# Varying an antibody Fv against a Bacteroidales helix-turn-helix protein

The target was a DNA-binding helix-turn-helix protein from Bacteroidales: MFIFAHTINKQMEQMTKKNCQNRIRVVLADKQITNRWLADQMGVTDMTVSRWKTNKIQPSMSQFVEIARLLQVDIKDLLEVDFNKNGVFSTNNN

The starting Fv, numbered sequentially along each chain, was: VH: QVQLVQSGAEVKKPGASVKVSCKAFGFLATHGRMHWVRQAPGQGLEWVGWIHLTNGNTNYAQKFQGRVTMTRDTSISTAYMELSRLRSDDTAVYYCARAGLNIPGLAIWGQGTMVTVSS VL: DIQMTQSPSSVSASVGDRVTIACRASESISNDLNWYQQRPGKAPQLLIYAASKLQSGVPSRFSGSGSGTDFTLTINSLQPEDFATYYCQQYRSYPYTFGGGTKLEIK

A model of the two together, with the target as the first chain:
């Protein structure tokens, strides 16, 4: 089953859809950064970070930018979108 | 990576106020909580409270509630602690301190500001 | 508030000795405990965080152990620069609280 690929501008639009998810869990694990530390830096609760990591809620656009800065990654590294070339998505999370 | 630089020593009379500054440099300068800790001469360490640099929320130890005000100016990466109605037992070195990158608690400390309250 | 009880209040020791400092919390703090070294006239410096993790740049002769309520800082083979005051600190809940300190003096 395929999900359509899109431009960087479309990546931002897709984050508001059910199929668009963040990669915060993966990036925190890779950087060995704790929920508690990120929550402290962002001024949010540990529960908020946990809900971000499980994709129960999404950060705002301004929060995504801040998370990317704090974790020293490109904002696109925090996004997971299924896409294929020329309007066809491919899934990369199972 | 993060460095904290505090304002110079202050001498005050009882009943006055003092405002100590803490300027942050480096990667985390505008994020997280800035804590204030004091140490009376020859004594241990005492937590005063914190201010969150992003949102301005504060949390003060009950002992200081009503006498301490913490503020920040994000445009110059500076936090302030103001202590009012000073008395002689407020004589102490006042430190700002904060968490480090993925290091909780008080990993990074300013050099301290001596505040002397004498009549 | 979580009370931190530190013992002993002072220790007299020689270079090369092994020194152990104890810290006890009035309720469980899991491993939310830091150890600091403070030299005269200087700000505290972090030695150990999360009860047992060595801060970058701290010599391996320092170690921390414990969890829950009982914690220990150990200094193996004391060096001249280790004569200072040591503090434990919990960061489990606000207010943050410190032990009363242990002054390590040259014998």
């Amino acid at each position: 089953m395929f999900i359509f690929a899109h431009t960087i501008n479309k990546q931002m639009e897709q984050m508001t859809k059910k199929n668009c998810q963040n990669r915060i869990r993966v990036v925190l694990a890779d950087k060995q950064i704790t929920n508690r530390w990120l929550a402290d830096q962002m001024g949010v609760t540990d529960m908020t970070v946990s809900r971000w990591k499980t994709n129960k809620i999404q950060p705002s656009m301004s929060q995504f930018v801040e998370i990317a800065r704090l974790l020293q990654v490109d904002i696109k590294d925090l996004l997971e979108v299924d896409f294929n070339k020329n309007g066809v998505f491919s899934t990369n999370n199972n | 990576q993060v460095q904290l630089v505090q304002s110079g020593a202050e001498v005050k009379k009882p009943g006055a106020s003092v405002k100590v500054s803490c300027k942050a440099f480096g990667f985390l300068a505008t994020h997280g909580r800035m804590h204030w800790v004091r140490q009376a001469p020859g004594q241990g360490l005492e937590w005063v409270g914190w201010i969150h640099l992003t949102n301005g929320n504060t949390n003060y130890a009950q002992k200081f509630q009503g006498r301490v005000t913490m503020t920040r100016d994000t445009s110059i990466s500076t936090a302030y602690m103001e202590l009012s109605r000073l008395r002689s037992d407020d004589t102490a070195v006042y430190y700002c301190a904060r968490a480090g990158l993925n290091i909780p608690g008080l990993a990074i400390w300013g050099q301290g500001t001596m505040v002397t309250v004498s009549s | 508030d979580i009370q931190m009880t530190q013992s002993p209040s002072s220790v007299s020791a020689s270079v090369g000795d092994r020194v152990t400092i104890a810290c006890r919390a009035s309720e469980s703090i899991s491993n939310d405990l830091n150890w600091y070294q403070q030299r005269p006239g200087k700000a505290p410096q972090l030695l150990i965080y999360a009860a047992s993790k060595l801060q970058s740049g701290v010599p391996s002769r320092f170690s921390g152990s414990g969890s829950g309520t009982d914690f220990t800082l150990t200094i193996n083979s004391l060096q001249p620069e280790d004569f200072a005051t040591y503090y434990c600190q919990q960061y489990r809940s606000y207010p943050y609280t410190f032990g009363g300190g242990t002054k390590l003096e040259i014998k």

All structures, and all gains or losses in binding, were computed rather than measured.

## Step 1: heavy G32L

Heavy Gly32, in CDR-H1, grazed target Asp40 and Gln41. The G32L variant was predicted to bind far less tightly than the start and was dropped. It had no reliable pose, perhaps because leucine found too little room.

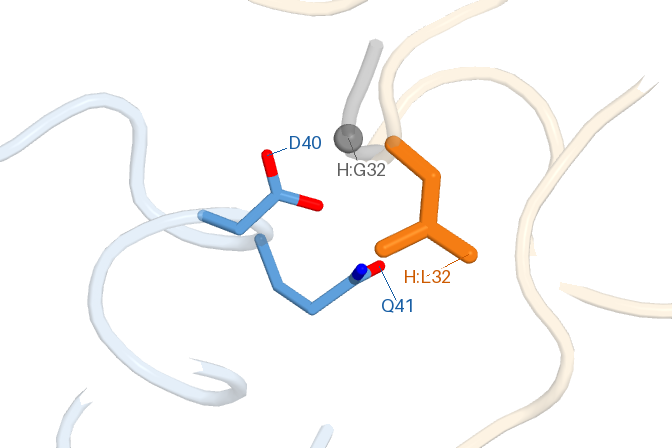
Heavy G32L laid onto the earlier pose, with the old residue gray, the new one orange, and target Asp40 and Gln41 blue. Only one of the repeated predictions is pictured each time, with dashes for its possible hydrogen bonds; the text counts only contacts that most of the models share.

## Step 2: heavy F27P/G100L

Heavy Phe27 rested against target Gln72, and the backbone of heavy Gly100, in CDR-H3, hydrogen-bonded to target Trp37. Predicted affinity worsened sharply, and no convincing complex emerged. Either mutation could have distorted its loop.

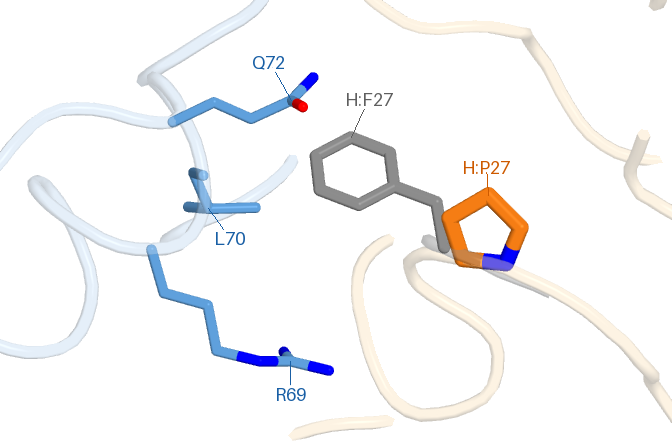
Heavy F27P laid onto the earlier pose, near target Arg69, Leu70 and Gln72.

## Step 3: heavy L101F/N102R/A107D, light D32E

Heavy Leu101 lay against target Trp37, heavy Asn102 touched target Gln32, Ile33 and Thr34, and heavy Ala107 had no lasting contact. Light Asp32 formed a salt bridge with target Arg36. Modelled binding after these mutations was greatly reduced. Without a trustworthy pose, the cause remained unclear.

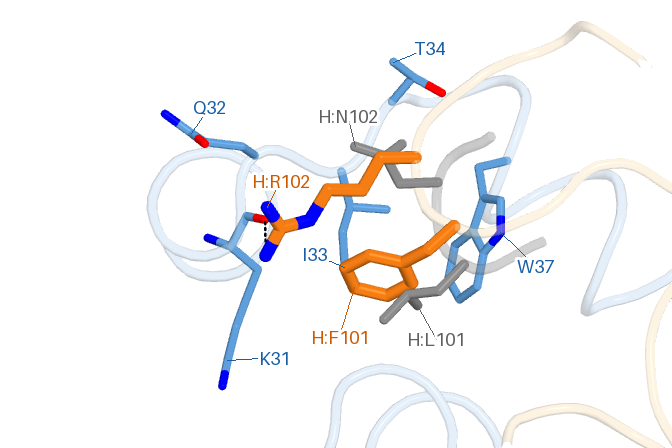
Heavy N102R and L101F, with target Gln32, Ile33, Thr34 and Trp37.

## Step 4: heavy N102F

Heavy Asn102, in CDR-H3, hydrogen-bonded to the target backbone at Gln32 and Thr34 and leaned on Ile33. For N102F, the model expected binding to rise, making this the best design so far.

The phenylalanine nestled among target Ile33, Trp37 and Leu71. Burying a ring in that hydrophobic patch probably outweighed the lost hydrogen bonds. Elsewhere, heavy Phe27 gained packing against target Arg69, while light Tyr91 lost its packing against target Arg36.

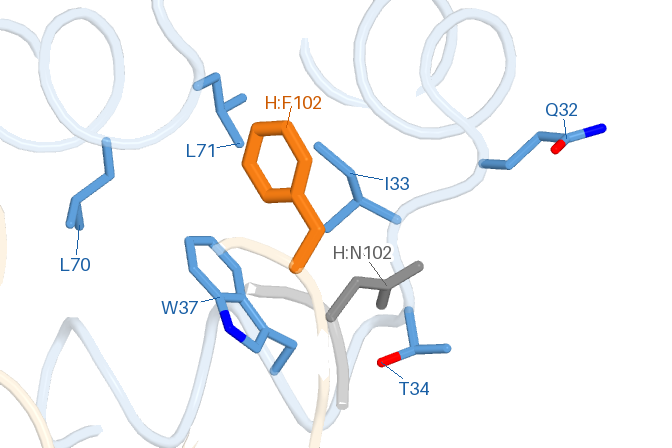
Heavy N102F, with target Ile33, Trp37 and Leu71.

## Step 5: heavy G100M

Heavy Gly100 still held target Trp37 through its backbone. Introducing G100M was predicted to lower binding steeply, and the Fv could not be placed reliably. The loop likely needed glycine's small size or unusual backbone freedom.

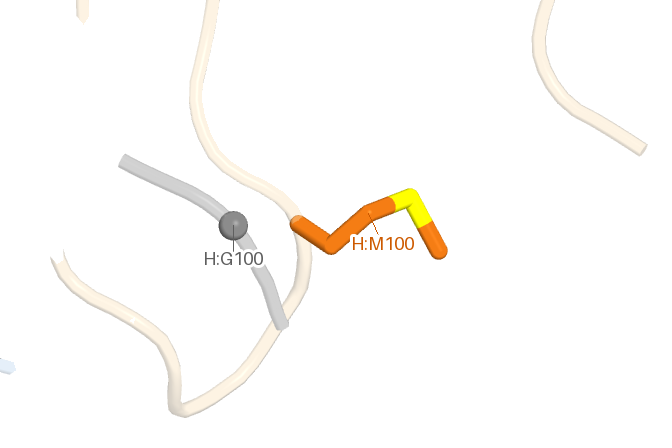
Heavy G100M, with no target residue near enough to draw.

## Step 6: heavy F27Y/H31Y/A99P, light Y96L

Heavy Phe27 contacted target Arg69 and Leu70, while heavy His31 hydrogen-bonded to target Glu66 and touched Leu70. Heavy Ala99 skimmed target Trp37, Asp40 and Gln41; light Tyr96 had no consistent partner. This variant was predicted to bind far less tightly than the step 4 design. Its pose was unresolved, though proline might have strained CDR-H3.

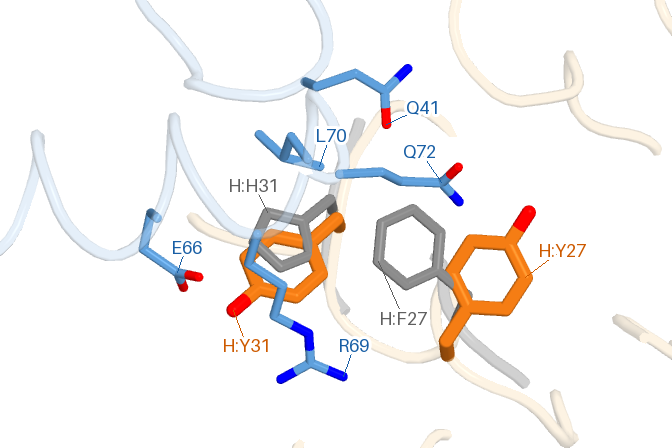
Heavy H31Y and F27Y laid onto the earlier pose, near target Glu66, Arg69 and Leu70.

## Step 7: heavy G32H/R33K/H52K/I103V

Target Asp40 met heavy Gly32 lightly, heavy Arg33 through a salt bridge, and heavy His52 through a hydrogen bond to its backbone. Heavy Ile103 brushed target Trp37. Computed affinity worsened greatly, with no dependable pose. Crowding at heavy position 32 would fit step 1, but was not isolated here.

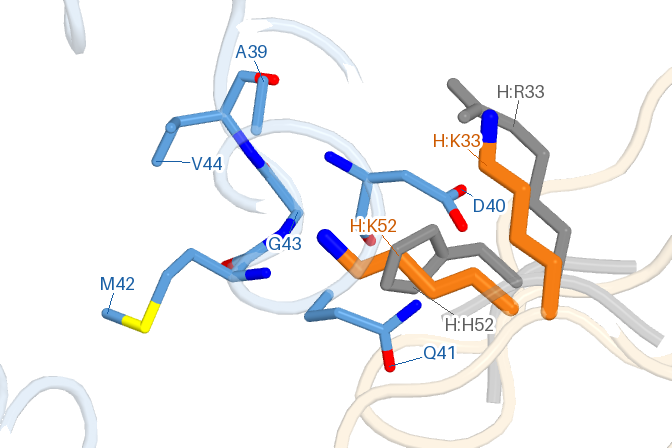
Heavy H52K and R33K laid onto the earlier pose, near target Asp40 and Gly43.

## Step 8: heavy F27Y/H31Y/N55K/F102R

Heavy Phe27 and His31 together covered target Glu66, Arg69 and Leu70. Heavy Asn55 grazed target Gly43, and heavy Phe102 occupied the hydrophobic patch. Predicted binding after these mutations was much reduced.

Both tyrosines hydrogen-bonded to target Arg69, and the lysine to the backbone of target Gly43. Heavy Arg102, however, kept only target Ile33, losing Trp37 and Leu71. Placing a charge on that patch plausibly cost more than the new bonds returned.

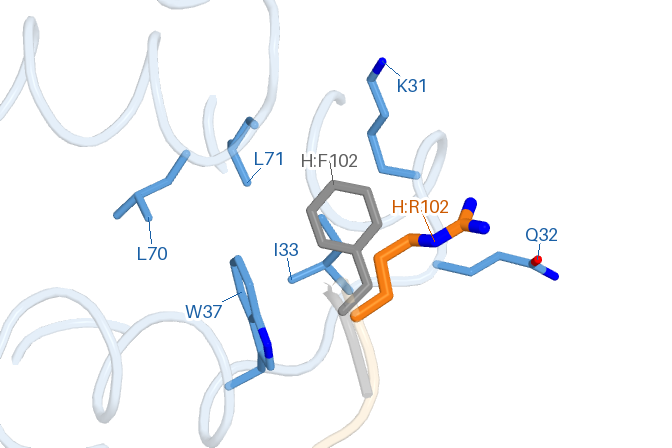
Heavy F102R, with target Ile33, Trp37 and Leu71.

## Step 9: heavy L28G/H31Y/L101P/F102R

Heavy Leu28 skimmed target Gln41 and Leu70, and heavy His31 engaged target Glu66 and Leu70. Heavy Leu101 and Phe102 both pressed against target Trp37. The model expected binding to fall sharply and gave no credible pose. Removing the hydrophobic cover from target Trp37 may have contributed.

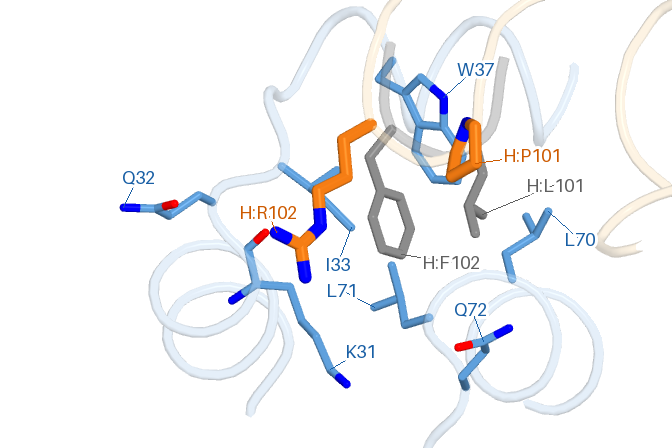
Heavy F102R and L101P, with target Ile33, Trp37, Leu71 and Gln72.

## Step 10: heavy F27M/A99Y/G100I, light R92Y

Heavy Phe27 lay on target Arg69 and Leu70. Heavy Ala99 brushed target Trp37, to which heavy Gly100 hydrogen-bonded, and light Arg92 sat near the similarly charged target Arg36. Introducing these mutations was predicted to lower binding severely. No pose was secure; losing the glycine may have overwhelmed any relief of charge repulsion.

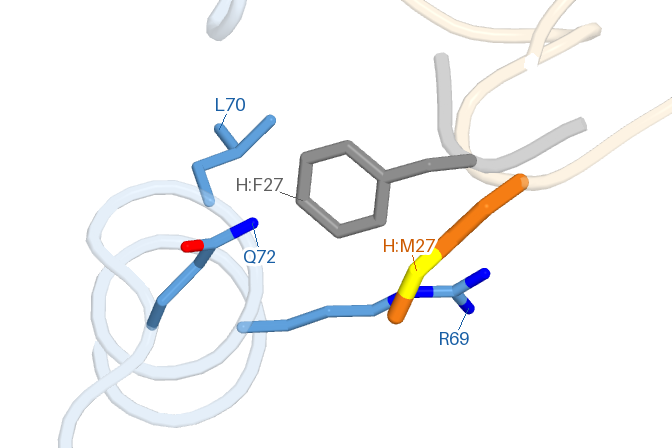
Heavy F27M laid onto the earlier pose, near target Arg69, Leu70 and Gln72.

## Step 11: heavy N55L/F102W

Heavy Asn55, in CDR-H2, just reached target Gly43, while heavy Phe102 sat among target Ile33, Trp37 and Leu71. The variant was predicted to bind far less tightly, so the step 4 design stayed. There was no reliable pose. Tryptophan may have been too bulky, although N55L could also have been responsible.

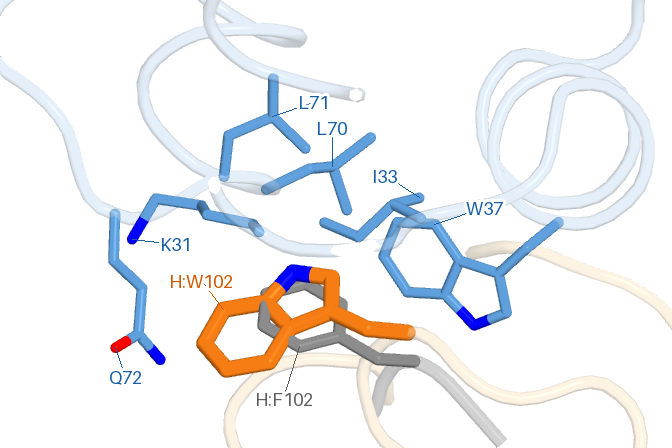
Heavy F102W, with target Ile33, Trp37 and Leu71.

## Step 12: heavy P104L, light Y94F

Heavy Pro104, in CDR-H3, touched target Trp37 lightly, and light Tyr94, in CDR-L3, had no stable contact. Predicted affinity improved, and this became the best design so far.

Heavy Leu104 packed against target Arg36, Trp37 and Asp40, whereas light Phe94 remained unengaged. Heavy Gly32 gained a backbone hydrogen bond with target Gln41, and light Tyr91 again packed against target Arg36. Fuller packing could explain the gain, though neither mutation was tested alone.

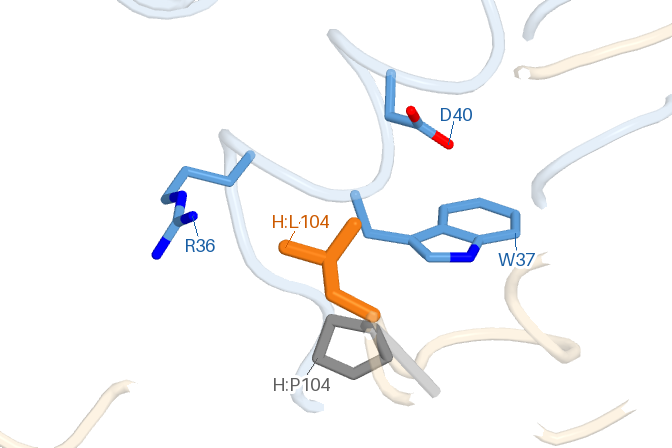
Heavy P104L, with target Arg36, Trp37 and Asp40.

## Step 13: heavy F27Y/H31Y/R33L, light F94Y

Heavy Phe27 now touched target Arg69 and Gln72, heavy His31 touched target Leu70, and heavy Arg33 paired with target Asp40. Light Phe94 had no steady partner. Modelled binding after these mutations improved, and all were carried forward.

Heavy Tyr27 hydrogen-bonded to the backbone of target Arg69. Heavy Tyr31 also bonded to that arginine while lying against target Glu66 and Leu70. Heavy Leu33 packed against target Asp40, and light Tyr94 hydrogen-bonded to target Arg36. Together, these contacts apparently outweighed losing the salt bridges from heavy Arg33 and light Asp32. That also suggested the heavy-chain tyrosines were not the main problem in steps 6 and 8.

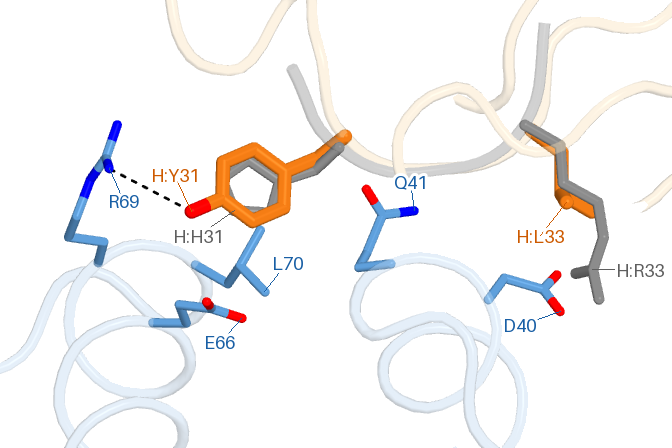
Heavy H31Y and R33L, with target Asp40, Glu66, Arg69 and Leu70.

## Step 14: heavy I103H, light Y94D

Heavy Ile103 grazed target Trp37, and light Tyr94 hydrogen-bonded to target Arg36. The model expected binding to fall relative to step 13. The histidine remained peripheral, and the aspartate made no lasting contact, perhaps being too short to reach the arginine despite its complementary charge.

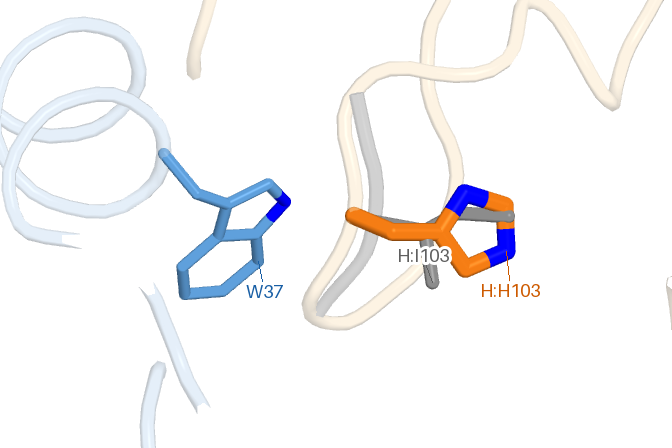
Heavy I103H, with target Trp37.

## Step 15: heavy G100I

Heavy Gly100 retained its backbone hydrogen bond to target Trp37. Introducing G100I was predicted to lower binding drastically. As with methionine, no convincing pose remained, strengthening the inference that this position could not accommodate a bulky side chain.

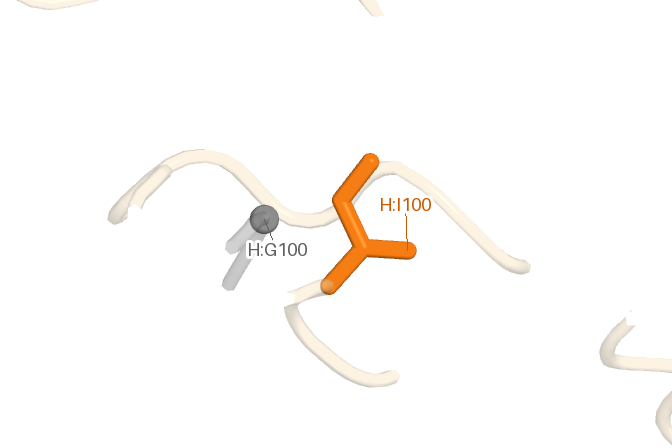
Heavy G100I, with no target residue within drawing distance.

## Step 16: heavy L28W/H52R

Heavy Leu28 rested on target Arg69 and Leu70, and heavy His52 hydrogen-bonded to the target backbone at Asp40 and Gly43. The variant was predicted to bind far less tightly than the best design so far.

Heavy Arg52 gained a salt bridge to target Asp40 but lost the hydrogen bond to Gly43, while heavy Trp28 kept only target Leu70. The larger side chains probably fitted less well, and charge pairing did not compensate.

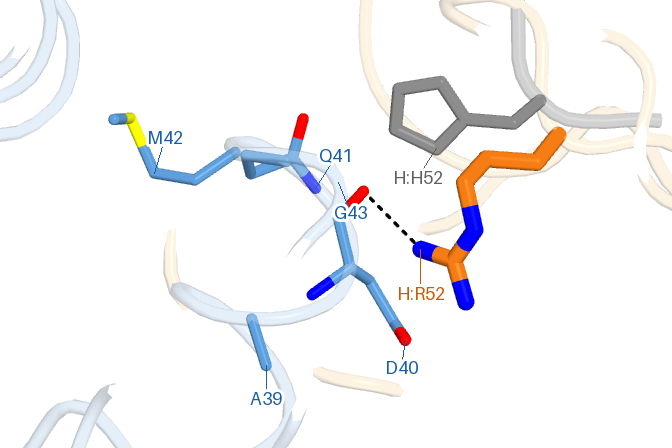
Heavy H52R, with target Asp40 and Gly43.

## Step 17: heavy N57K/I103H/L104P/L106F

Heavy Asn57 and Leu106 had no regular contacts, heavy Ile103 skimmed target Trp37, and heavy Leu104 lay against target Arg36 and Trp37. Computed affinity worsened, and the variant was dropped.

Heavy Pro104 touched target Thr34 and Arg36, but neither it nor heavy Leu101 packed against target Trp37. The other new residues made little or no contact. Uncovering the tryptophan seemed a likely cause, although I103H had also accompanied the decline in step 14.

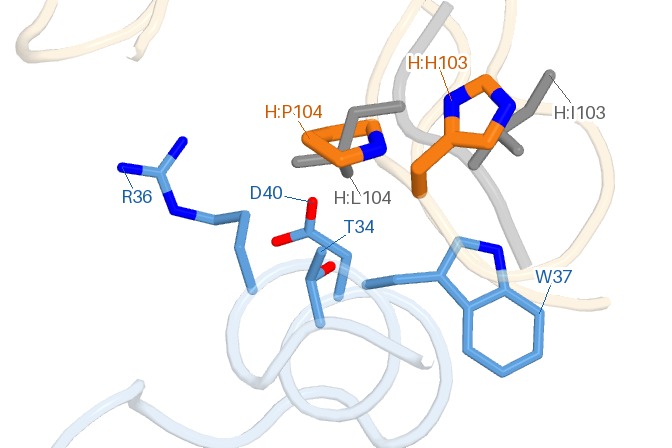
Heavy L104P and I103H, with target Thr34, Arg36 and Trp37.

## What the predictions favored

The best design overall came from step 13 and was predicted to bind far better than the start. It carried heavy F27Y/H31Y/R33L/N102F/P104L with the original light chain: VH: QVQLVQSGAEVKKPGASVKVSCKAFGYLATYGLMHWVRQAPGQGLEWVGWIHLTNGNTNYAQKFQGRVTMTRDTSISTAYMELSRLRSDDTAVYYCARAGLFILGLAIWGQGTMVTVSS VL: DIQMTQSPSSVSASVGDRVTIACRASESISNDLNWYQQRPGKAPQLLIYAASKLQSGVPSRFSGSGSGTDFTLTINSLQPEDFATYYCQQYRSYPYTFGGGTKLEIK

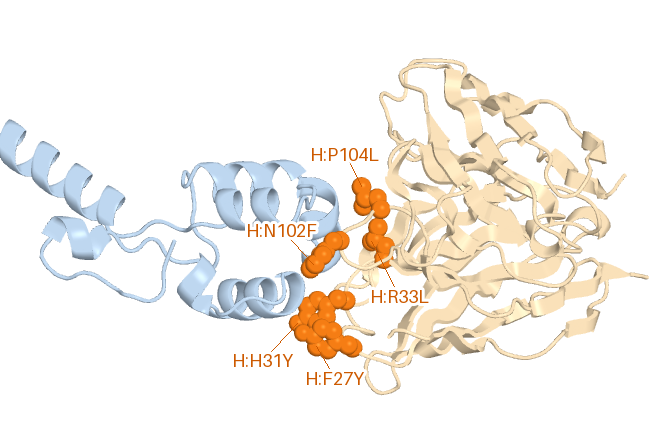
The whole final complex, with the target pale blue, the binder pale orange and side chains differing from the start as orange spheres.

The predictions favored a hydrophobic CDR-H3 around target Trp37: phenylalanine at heavy 102, leucines at heavy 101 and 104, and glycine at heavy 100 for its backbone hydrogen bond. Single mutations supported heavy Phe102 and Gly100 directly, whereas most other preferences came from combinations.

Around that core, they favored tyrosines at heavy 27 and 31 and leucine at heavy 28 against the target helix bearing Glu66, Arg69 and Leu70. Heavy Leu33 and His52 suited the surface around target Asp40, and light Tyr94, Tyr96 and the Tyr91 backbone supplied hydrogen bonds to target Arg36.

They argued most clearly against bulk at heavy 32 and 100. With less certainty, they disfavored arginine or tryptophan at heavy 102, long basic side chains at heavy 52, and aspartate at light 94. Overall, close packing and well-placed hydrogen bonds appeared to suit this target better than added charge.